# Side-chain replacements in a minibinder against an Actinoplanes WD40 protein

The target was a WD40 repeat domain-containing protein from unclassified Actinoplanes, and the starting design was a 90-residue minibinder. All structures and binding effects were predicted computationally, not measured.

Target sequence: MFAVTLDEYRCVSLAFSPDATLLAIGGSNGLVGLWRVDTGRPLRHFVHDLLGSPVRAVAFAPDGSLLAAAGGEHLKVRDLRTGRLILKRQHPADLTAVAIDGTSTRIATACADGTVRIWTRRGVLTSQEPNACTAETSRLSFDGDRPVPAAETGDSISSADGRWMATITDTGAGVRVRSAVPKPRAS

Starting design: MNLEPYKIKNSKVQKKVEEAAEAAEKAKKDPKEDDKLLEAIDKMLDEVRGSSLPPQDVRNLRKFINEFLGDQDPEVQYPIRRRVQAFLRQ

A model of the two together, with the target as the first chain:
């Protein structure tokens, strides 16, 4: 268990890496921070938006290779190992959610213009569905090939392996990471 | 390099944008050019501060900052961010 105190910005989005070793924090000031879950120490920060727009959503690729961030009108996808920007795409309005599919080949964005878009890793727009989300949409997930938008208000996330829970504290000035209670075995 | 998506009608600001863009391209190839890029950005922001830009120029300048300058290496992005965000607080 550890707590992260954010001096310069507030946490507005969270995600665990698929192997539960990293926590991504989307900042209110356009930064994305990566933190080591085992030590609570910062690994690095990325500048998502030089103008300081909030990074409202972050997502790891399930294969562990990529980090996507959505904030302001931009989707940015980075190679997690090198930190290099692989892809960026401008949208007509603010982005509120992002997801990467189970194959780590497609990226979905929810835009305040009401449209959900799907992009390939190379940045090719393959789908757009108008009237599929709102400015209040805060989550995306994939149901197979279909992105599913939702508006959730929870301050906590769990790691995929169930070992960790991260909770936004102090109105975003802090993030607490706790070891989760082991889940009962399914029979 | 293609600056048409970021065209600024104010000619003095446009010149500083072009100089910052040239410095940015050099800094991508050689980290020793980072300080010159930061100086060019300072001069661009000083020119903007002394100007009264129409809304379209403001929009294109914001695009230049976030899209063109956003391609820089992570290390130089921090001092760029600091300059831009300090400018915006004025």
């Amino acid at each position: 268990m550890f707590a992260v105190t954010l001096d310069e910005y507030r946490c507005v989005s969270l995600a665990f890496s698929p192997d539960a070793t990293l926590l991504a924090i989307g900042g209110s000031n356009g930064l994305v921070g990566l933190w080591r879950v085992d030590t609570g120490r910062p690994l690095r920060h990325f500048v998502h938006d030089l103008l300081g727009s909030p990074v409202r959503a972050v997502a790891f690729a399930p294969d562990g290779s990529l980090l996507a961030a959505a904030g302001g009108e931009h989707l940015k996808v980075r190679d997690l190992r090198t930190g290099r920007l692989i892809l960026k795409r401008q949208h007509p309005a603010d982005l509120t959610a992002v997801a990467i599919d189970g194959t780590s080949t497609r990226i979905a964005t929810a835009c305040a213009d009401g449209t959900v878009r799907i992009w390939t890793r190379r940045g090719v727009l393959t789908s757009q569905e108008p009237n599929a989300c709102t400015a209040e949409t805060s989550r995306l997930s994939f149901d197979g090939d279909r992105p599913v938008p939702a508006a959730e208000t929870g301050d906590s996330i769990s790691s995929a392996d169930g070992r960790w829970m991260a909770t936004i504290t102090d109105t975003g000035a802090g993030v607490r990471v706790r070891s989760a209670v082991p889940k009962p075995r399914a029979s | 390099m293609n600056l048409e998506p970021y065209k600024i009608k104010n000619s003095k600001v446009q010149k500083k944008v072009e100089e910052a863009a040239e410095a940015a391209e050099k800094a991508k190839k050689d980290p020793k050019e980072d300080d010159k890029l930061l100086e060019a950005i300072d001069k661009m922001l000083d020119e903007v501060r002394g100007s009264s830009l129409p809304p379209q120029d403001v929009r294109n300048l914001r695009k230049f900052i976030n899209e063109f300058l956003g391609d820089q290496d992570p290390e130089v992005q921090y001092p760029i961010r600091r300059r831009v965000q300090a400018f915006l607080r004025q």

The binder sat on the target through helices 3 and 4. Its Arg62, Ile65, Ile80, Val84 and Leu88 gathered around the target's loop residues Leu50 and Leu51, while its Asn66 and Gln85 hydrogen-bonded to that loop. Binder Gln77, Tyr78 and Arg81 lay against Val47 on a target strand. Salt bridges joined binder Asp71 to target Lys88 and binder Arg81 to target Glu8.

Each candidate was compared with the parent sequence, the best design up to that point. All replacements were in the binder.

## Candidate 1

Asn66 to Thr and Glu67 to Ala had a strongly negative predicted effect. Asn66 had hydrogen-bonded to target Asp49 and the Leu50 backbone, and the backbone of Glu67 to target Lys88. The candidate could not be placed reliably. Threonine's shorter, branched side chain may have been unable to bridge the loop, although the two replacements were not separated.

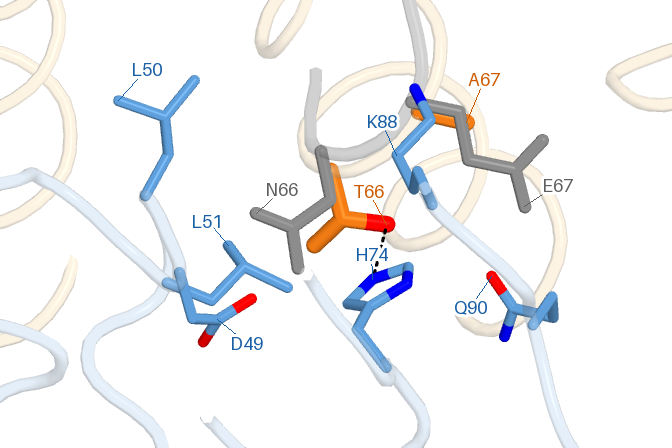
Asn66 to Thr and Glu67 to Ala near target Asp49, Leu50 and Lys88, with old side chains gray, new ones orange and target residues blue. Each close-up shows one of several predicted models, with close polar atoms joined by dashes; the text follows the consensus of the predictions, so the two can differ.

## Candidate 2

With Ile65 to Leu, Leu69 to Met and Asp73 to Gly, computed binding went down sharply. Ile65 had rested against target Leu50 and Leu51, Leu69 only grazed Leu50, and Asp73 had no lasting contact. No dependable binding geometry emerged. A poorer fit at position 65 or a looser binder loop at glycine could have contributed.

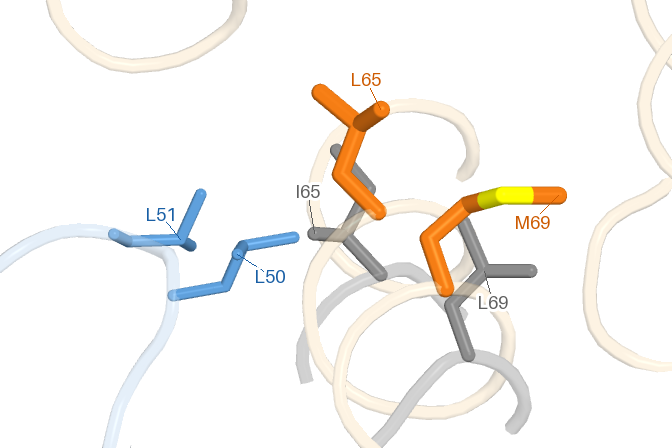
Ile65 to Leu and Leu69 to Met beside target Leu50 and Leu51.

## Candidate 3

Gln77 to Arg and Leu88 to Ile were expected to hurt considerably. The old residues had covered target Val47 and Leu51, respectively, and the new complex was too uncertain to interpret. Arginine brought charge to a nonpolar contact, while isoleucine branches close to the backbone and favors helices less than leucine. Either might have mattered.

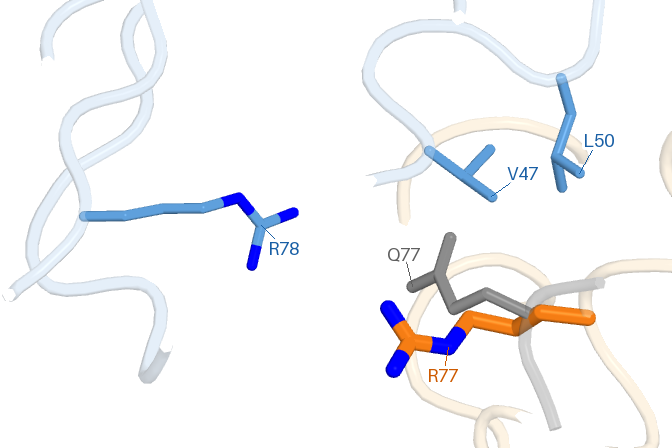
Gln77 to Arg with target Val47, Leu50 and Arg78.

## Candidate 4

For Pro74 to Val, Tyr78 to Phe and Ile80 to Val, the predicted effect was positive. Phe78 gave up tyrosine's hydrogen bond to the target His45 backbone, but still lay against His45 and Val47 and added Phe46. Val80 stayed on target Leu50. Val74 brushed target Arg78 and Gly83, where proline had made no stable contact.

Elsewhere, binder Val84 left target Leu51, and binder Gln85 lost its bond to the target Asn29 backbone. Nonpolar packing along the strand may have outweighed these losses. All three replacements entered the parent sequence.

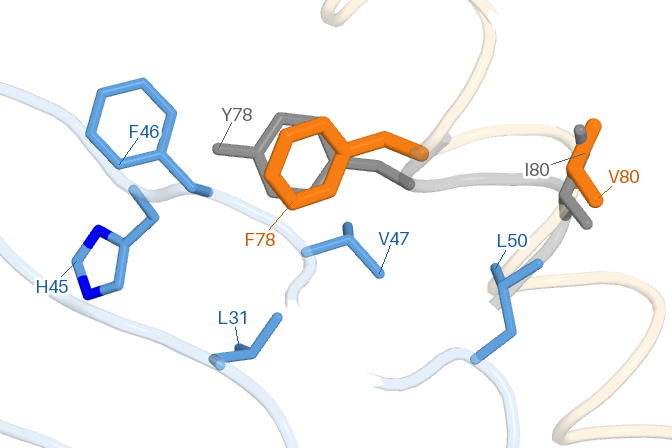
Tyr78 to Phe and Ile80 to Val with target His45, Phe46, Val47 and Leu50.

## Candidate 5

Arg62 to Leu, Phe78 to Lys and Leu88 to Ile sent computed binding steeply down, leaving no trustworthy placement. Arg62 and Leu88 had both contacted target Leu51, and Phe78 had covered target His45, Phe46 and Val47. Putting a charge on that largely nonpolar patch was one plausible cause.

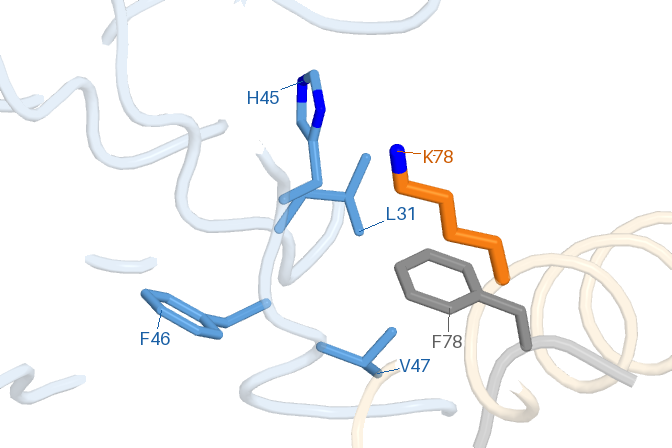
Phe78 to Lys near target Leu31, His45, Phe46 and Val47.

## Candidate 6

The predicted effect of Asn66 to Ser with Gln77 to Tyr was very negative. Asn66 had made hydrogen bonds to the target loop, and Gln77 had leaned on target Val47. The candidate's position was unresolved, so a short reach for serine or crowding by tyrosine remained conjecture.

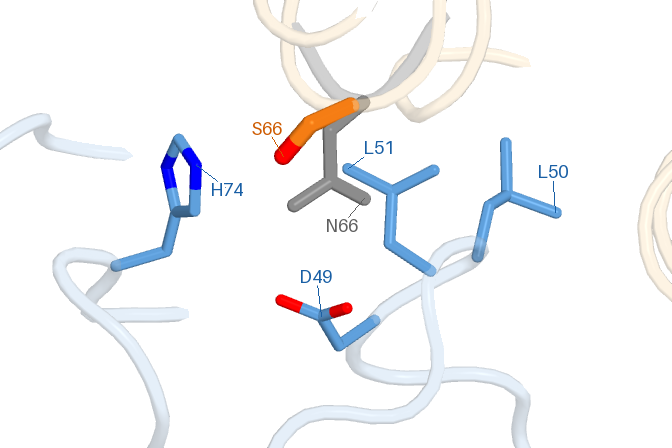
Asn66 to Ser, laid onto the parent sequence's pose, near target Asp49, Leu50 and Leu51.

## Candidate 7

Asn66 to Ser, paired with Leu69 to Met, was expected to hurt. Serine kept the hydrogen bond to target Asp49 and the contact with Leu51, but lost the bond to the Leu50 backbone. Met69, like leucine, only skimmed target Leu50, and binder Phe78 traded target Phe46 for Leu31.

Asparagine's amide, which can engage two partners, probably suited the loop better than a short hydroxyl. Because Ser66 allowed a defined complex here, Tyr77 likely contributed to the larger drop in candidate 6.

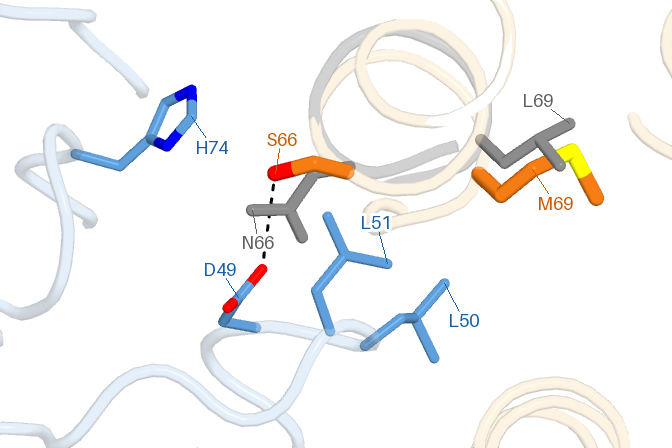
Asn66 to Ser and Leu69 to Met with target Asp49, Leu50 and Leu51.

## Candidate 8

Computed binding went far down with Arg62 to Met, Leu69 to Ile and Leu88 to Gln. Yet Met62 and Gln88 both still touched target Leu51, Gln88 added a hydrogen bond to its backbone, and Ile69 met target Leu50 more fully.

Binder Arg81 regained its salt bridge with target Glu8, and Phe78 shifted from target Phe46 to Leu31. Binder Gln85, however, lost its bond to the target Leu50 backbone. That loss and a more polar neighbor for Leu51 may have mattered, but the contacts did not explain so large a drop.

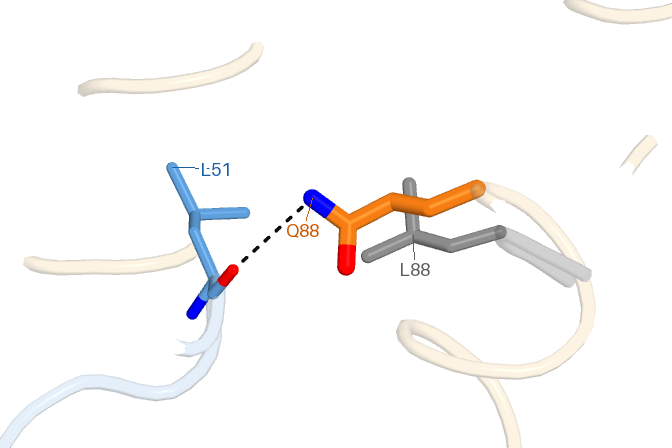
Leu88 to Gln beside target Leu51.

## Candidate 9

Glu67 to Tyr and Leu88 to Ala had a negative predicted effect. Tyr67 preserved the backbone hydrogen bond to target Lys88 and lay against target Gln90 instead of His74. Ala88 no longer made lasting contact with target Leu51, and binder Phe78 lost target Phe46. Alanine was probably too small to supply leucine's hydrophobic cover.

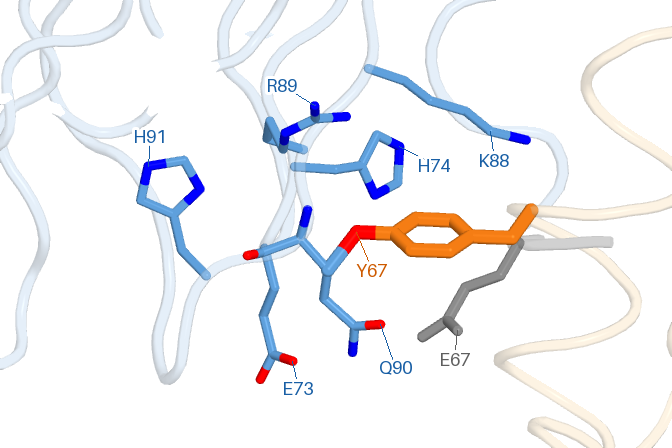
Glu67 to Tyr among target His74, Lys88 and Gln90.

## Candidate 10

Ile65 to Tyr, Asn66 to Lys and Gly70 to Ser were expected to hurt badly. Ile65 and Asn66 had held the target's Leu50–Leu51 loop, while Gly70 lightly met target Leu50, Lys76 and Leu85. No reliable complex was obtained. All three new residues were larger, so crowding was plausible, and lysine could not copy asparagine's hydrogen-bonding pattern.

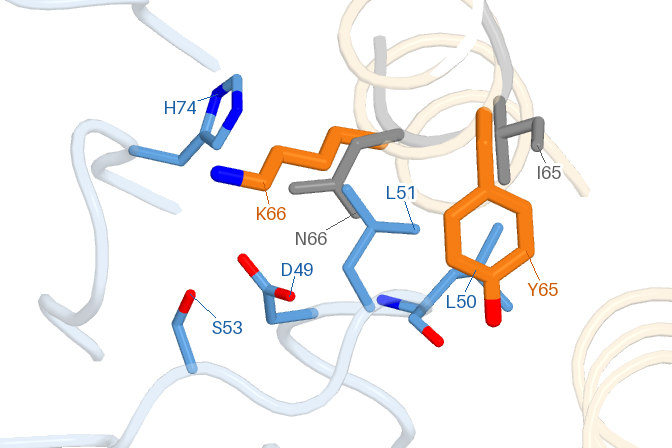
Asn66 to Lys and Ile65 to Tyr, laid onto the parent sequence's pose, near target Asp49, Leu50 and Leu51.

## Candidate 11

With Arg62 to Lys, Val74 to Pro and Arg81 to His, computed binding went up. Lys62 rested on target Leu51 as arginine had, and Pro74 gave up valine's faint contacts. His81 retained arginine's packing against target Leu31, Val47 and Leu50, and added contact with Asn29, including a hydrogen bond to its backbone.

Binder Phe78 also reached target Leu31, Val84 returned to target Leu51, and Gln85 bonded to the Leu51 backbone. Binder Glu67 lost its bond to target Lys88. Histidine's compact ring plausibly suited a nonpolar site with a polar rim, though its share was not isolated. This candidate became the parent sequence.

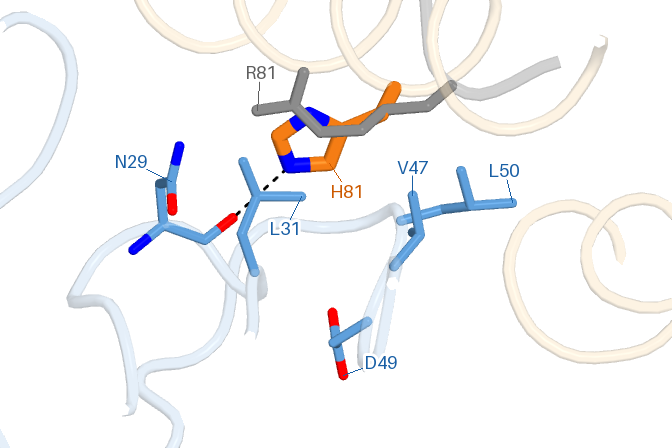
Arg81 to His with target Asn29, Leu31, Val47 and Leu50.

## Candidate 12

The predicted effect of Phe78 to Ile and Val80 to Ile was positive. Position 78 kept target Val47 and exchanged Leu31 for His45, while position 80 stayed on target Leu50. Binder Asp71 lost its salt bridge to target Lys88. The contacts gave no clear reason for the gain, though the isoleucines may have fitted more snugly. Both were carried forward.

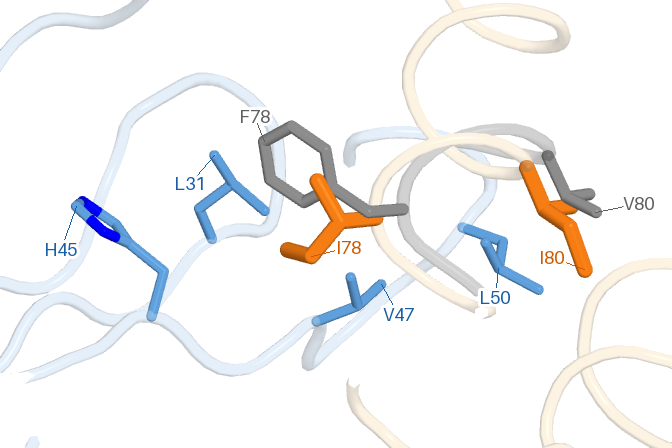
Phe78 to Ile and Val80 to Ile with target Leu31, His45, Val47 and Leu50.

## Candidate 13

Lys62 to Tyr, Gln77 to Gly and Ile80 to Trp brought computed binding down drastically. The old residues had contacted target Leu51, Val47 and Leu50, respectively, and the candidate found no convincing placement. Glycine may have weakened helix 4, and the aromatic rings may have been too bulky beside the leucines.

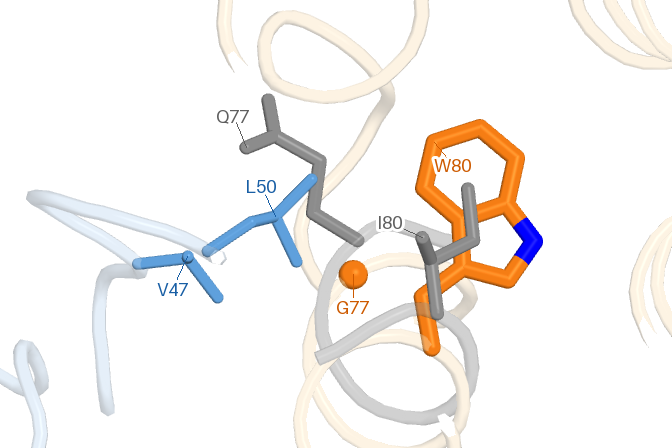
Gln77 to Gly and Ile80 to Trp near target Val47 and Leu50.

## Candidate 14

Glu67 to Gln, Leu69 to Tyr and Arg82 to Tyr were expected to hurt greatly. Positions 67 and 82 lost only faint contacts, the first with target Lys88 and Gln90 and the second with target Glu8. Position 69 still just grazed target Leu50. However, the unchanged binder Asn66 lost its hydrogen bonds to target Asp49 and the Leu50 backbone, suggesting that peripheral replacements had disturbed a central contact.

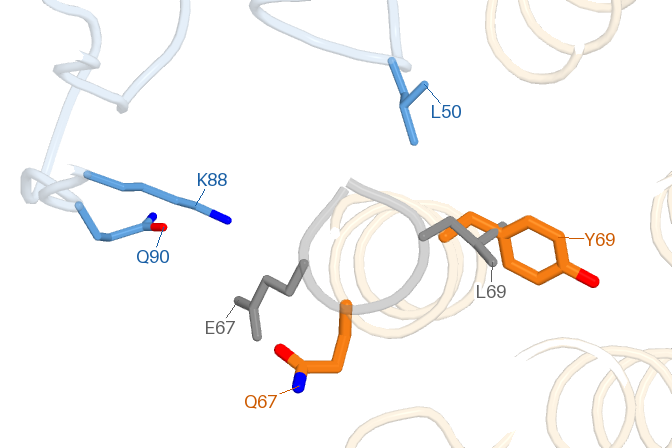
Glu67 to Gln and Leu69 to Tyr with target Leu50, Lys88 and Gln90.

## Candidate 15

For Leu69 to Ile, Gln85 to Ile and Leu88 to Asn, the predicted effect was negative. Ile69 made fuller contact with target Leu50. Ile85, lacking an amide, lost glutamine's hydrogen bonds to the target Leu50 and Leu51 backbone and only brushed the loop. Asn88 scarcely reached target Leu51. These losses probably outweighed the added packing.

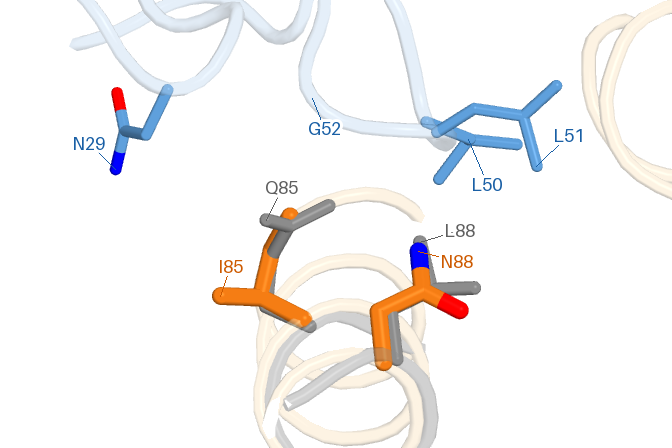
Gln85 to Ile and Leu88 to Asn with target Asn29, Leu50, Leu51 and Gly52.

## The final design

Candidate 12 was the best overall, with a confidently modelled interface and much better predicted binding than the start. Positions 74 and 80 had reverted, leaving Arg62 to Lys, Tyr78 to Ile and Arg81 to His as the net replacements.

Final sequence: MNLEPYKIKNSKVQKKVEEAAEAAEKAKKDPKEDDKLLEAIDKMLDEVRGSSLPPQDVRNLKKFINEFLGDQDPEVQIPIHRRVQAFLRQ

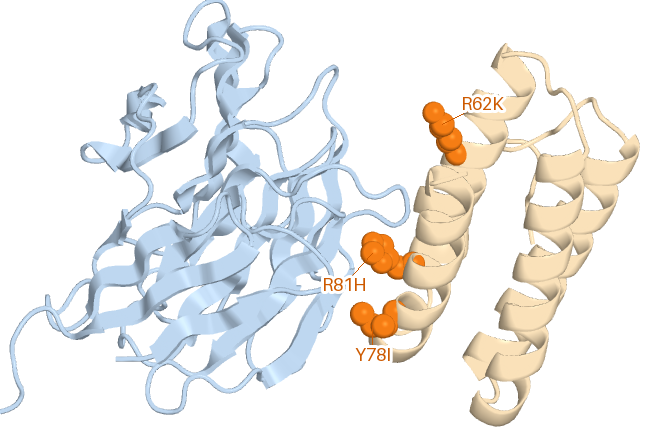
The final complex, with the target pale blue, the binder pale orange and side chains that differ from the start as orange spheres.

## What this target wants from a binder

The predictions favored hydrophobic cover for target Leu50 and Leu51, supplied by binder Ile65, Ile80, Leu88 and the long aliphatic stem of Lys62. They also favored amides at binder positions 66 and 85, with Asn66 bonding to target Asp49 and the Leu50 backbone, and Gln85 to the Leu50 and Leu51 backbone.

Around target Val47, the preferred binder combination was Gln77, a nonpolar Ile78, and His81, which also reached the target Asn29 backbone. The starting salt bridges appeared dispensable.

Replacements always came in groups, so these preferences were inferences. The predictions argued against losing either amide, placing small or polar residues at binder position 88, introducing positive charge at 77 or 78, and crowding the target's leucines with aromatic rings at binder positions 62, 65 or 80.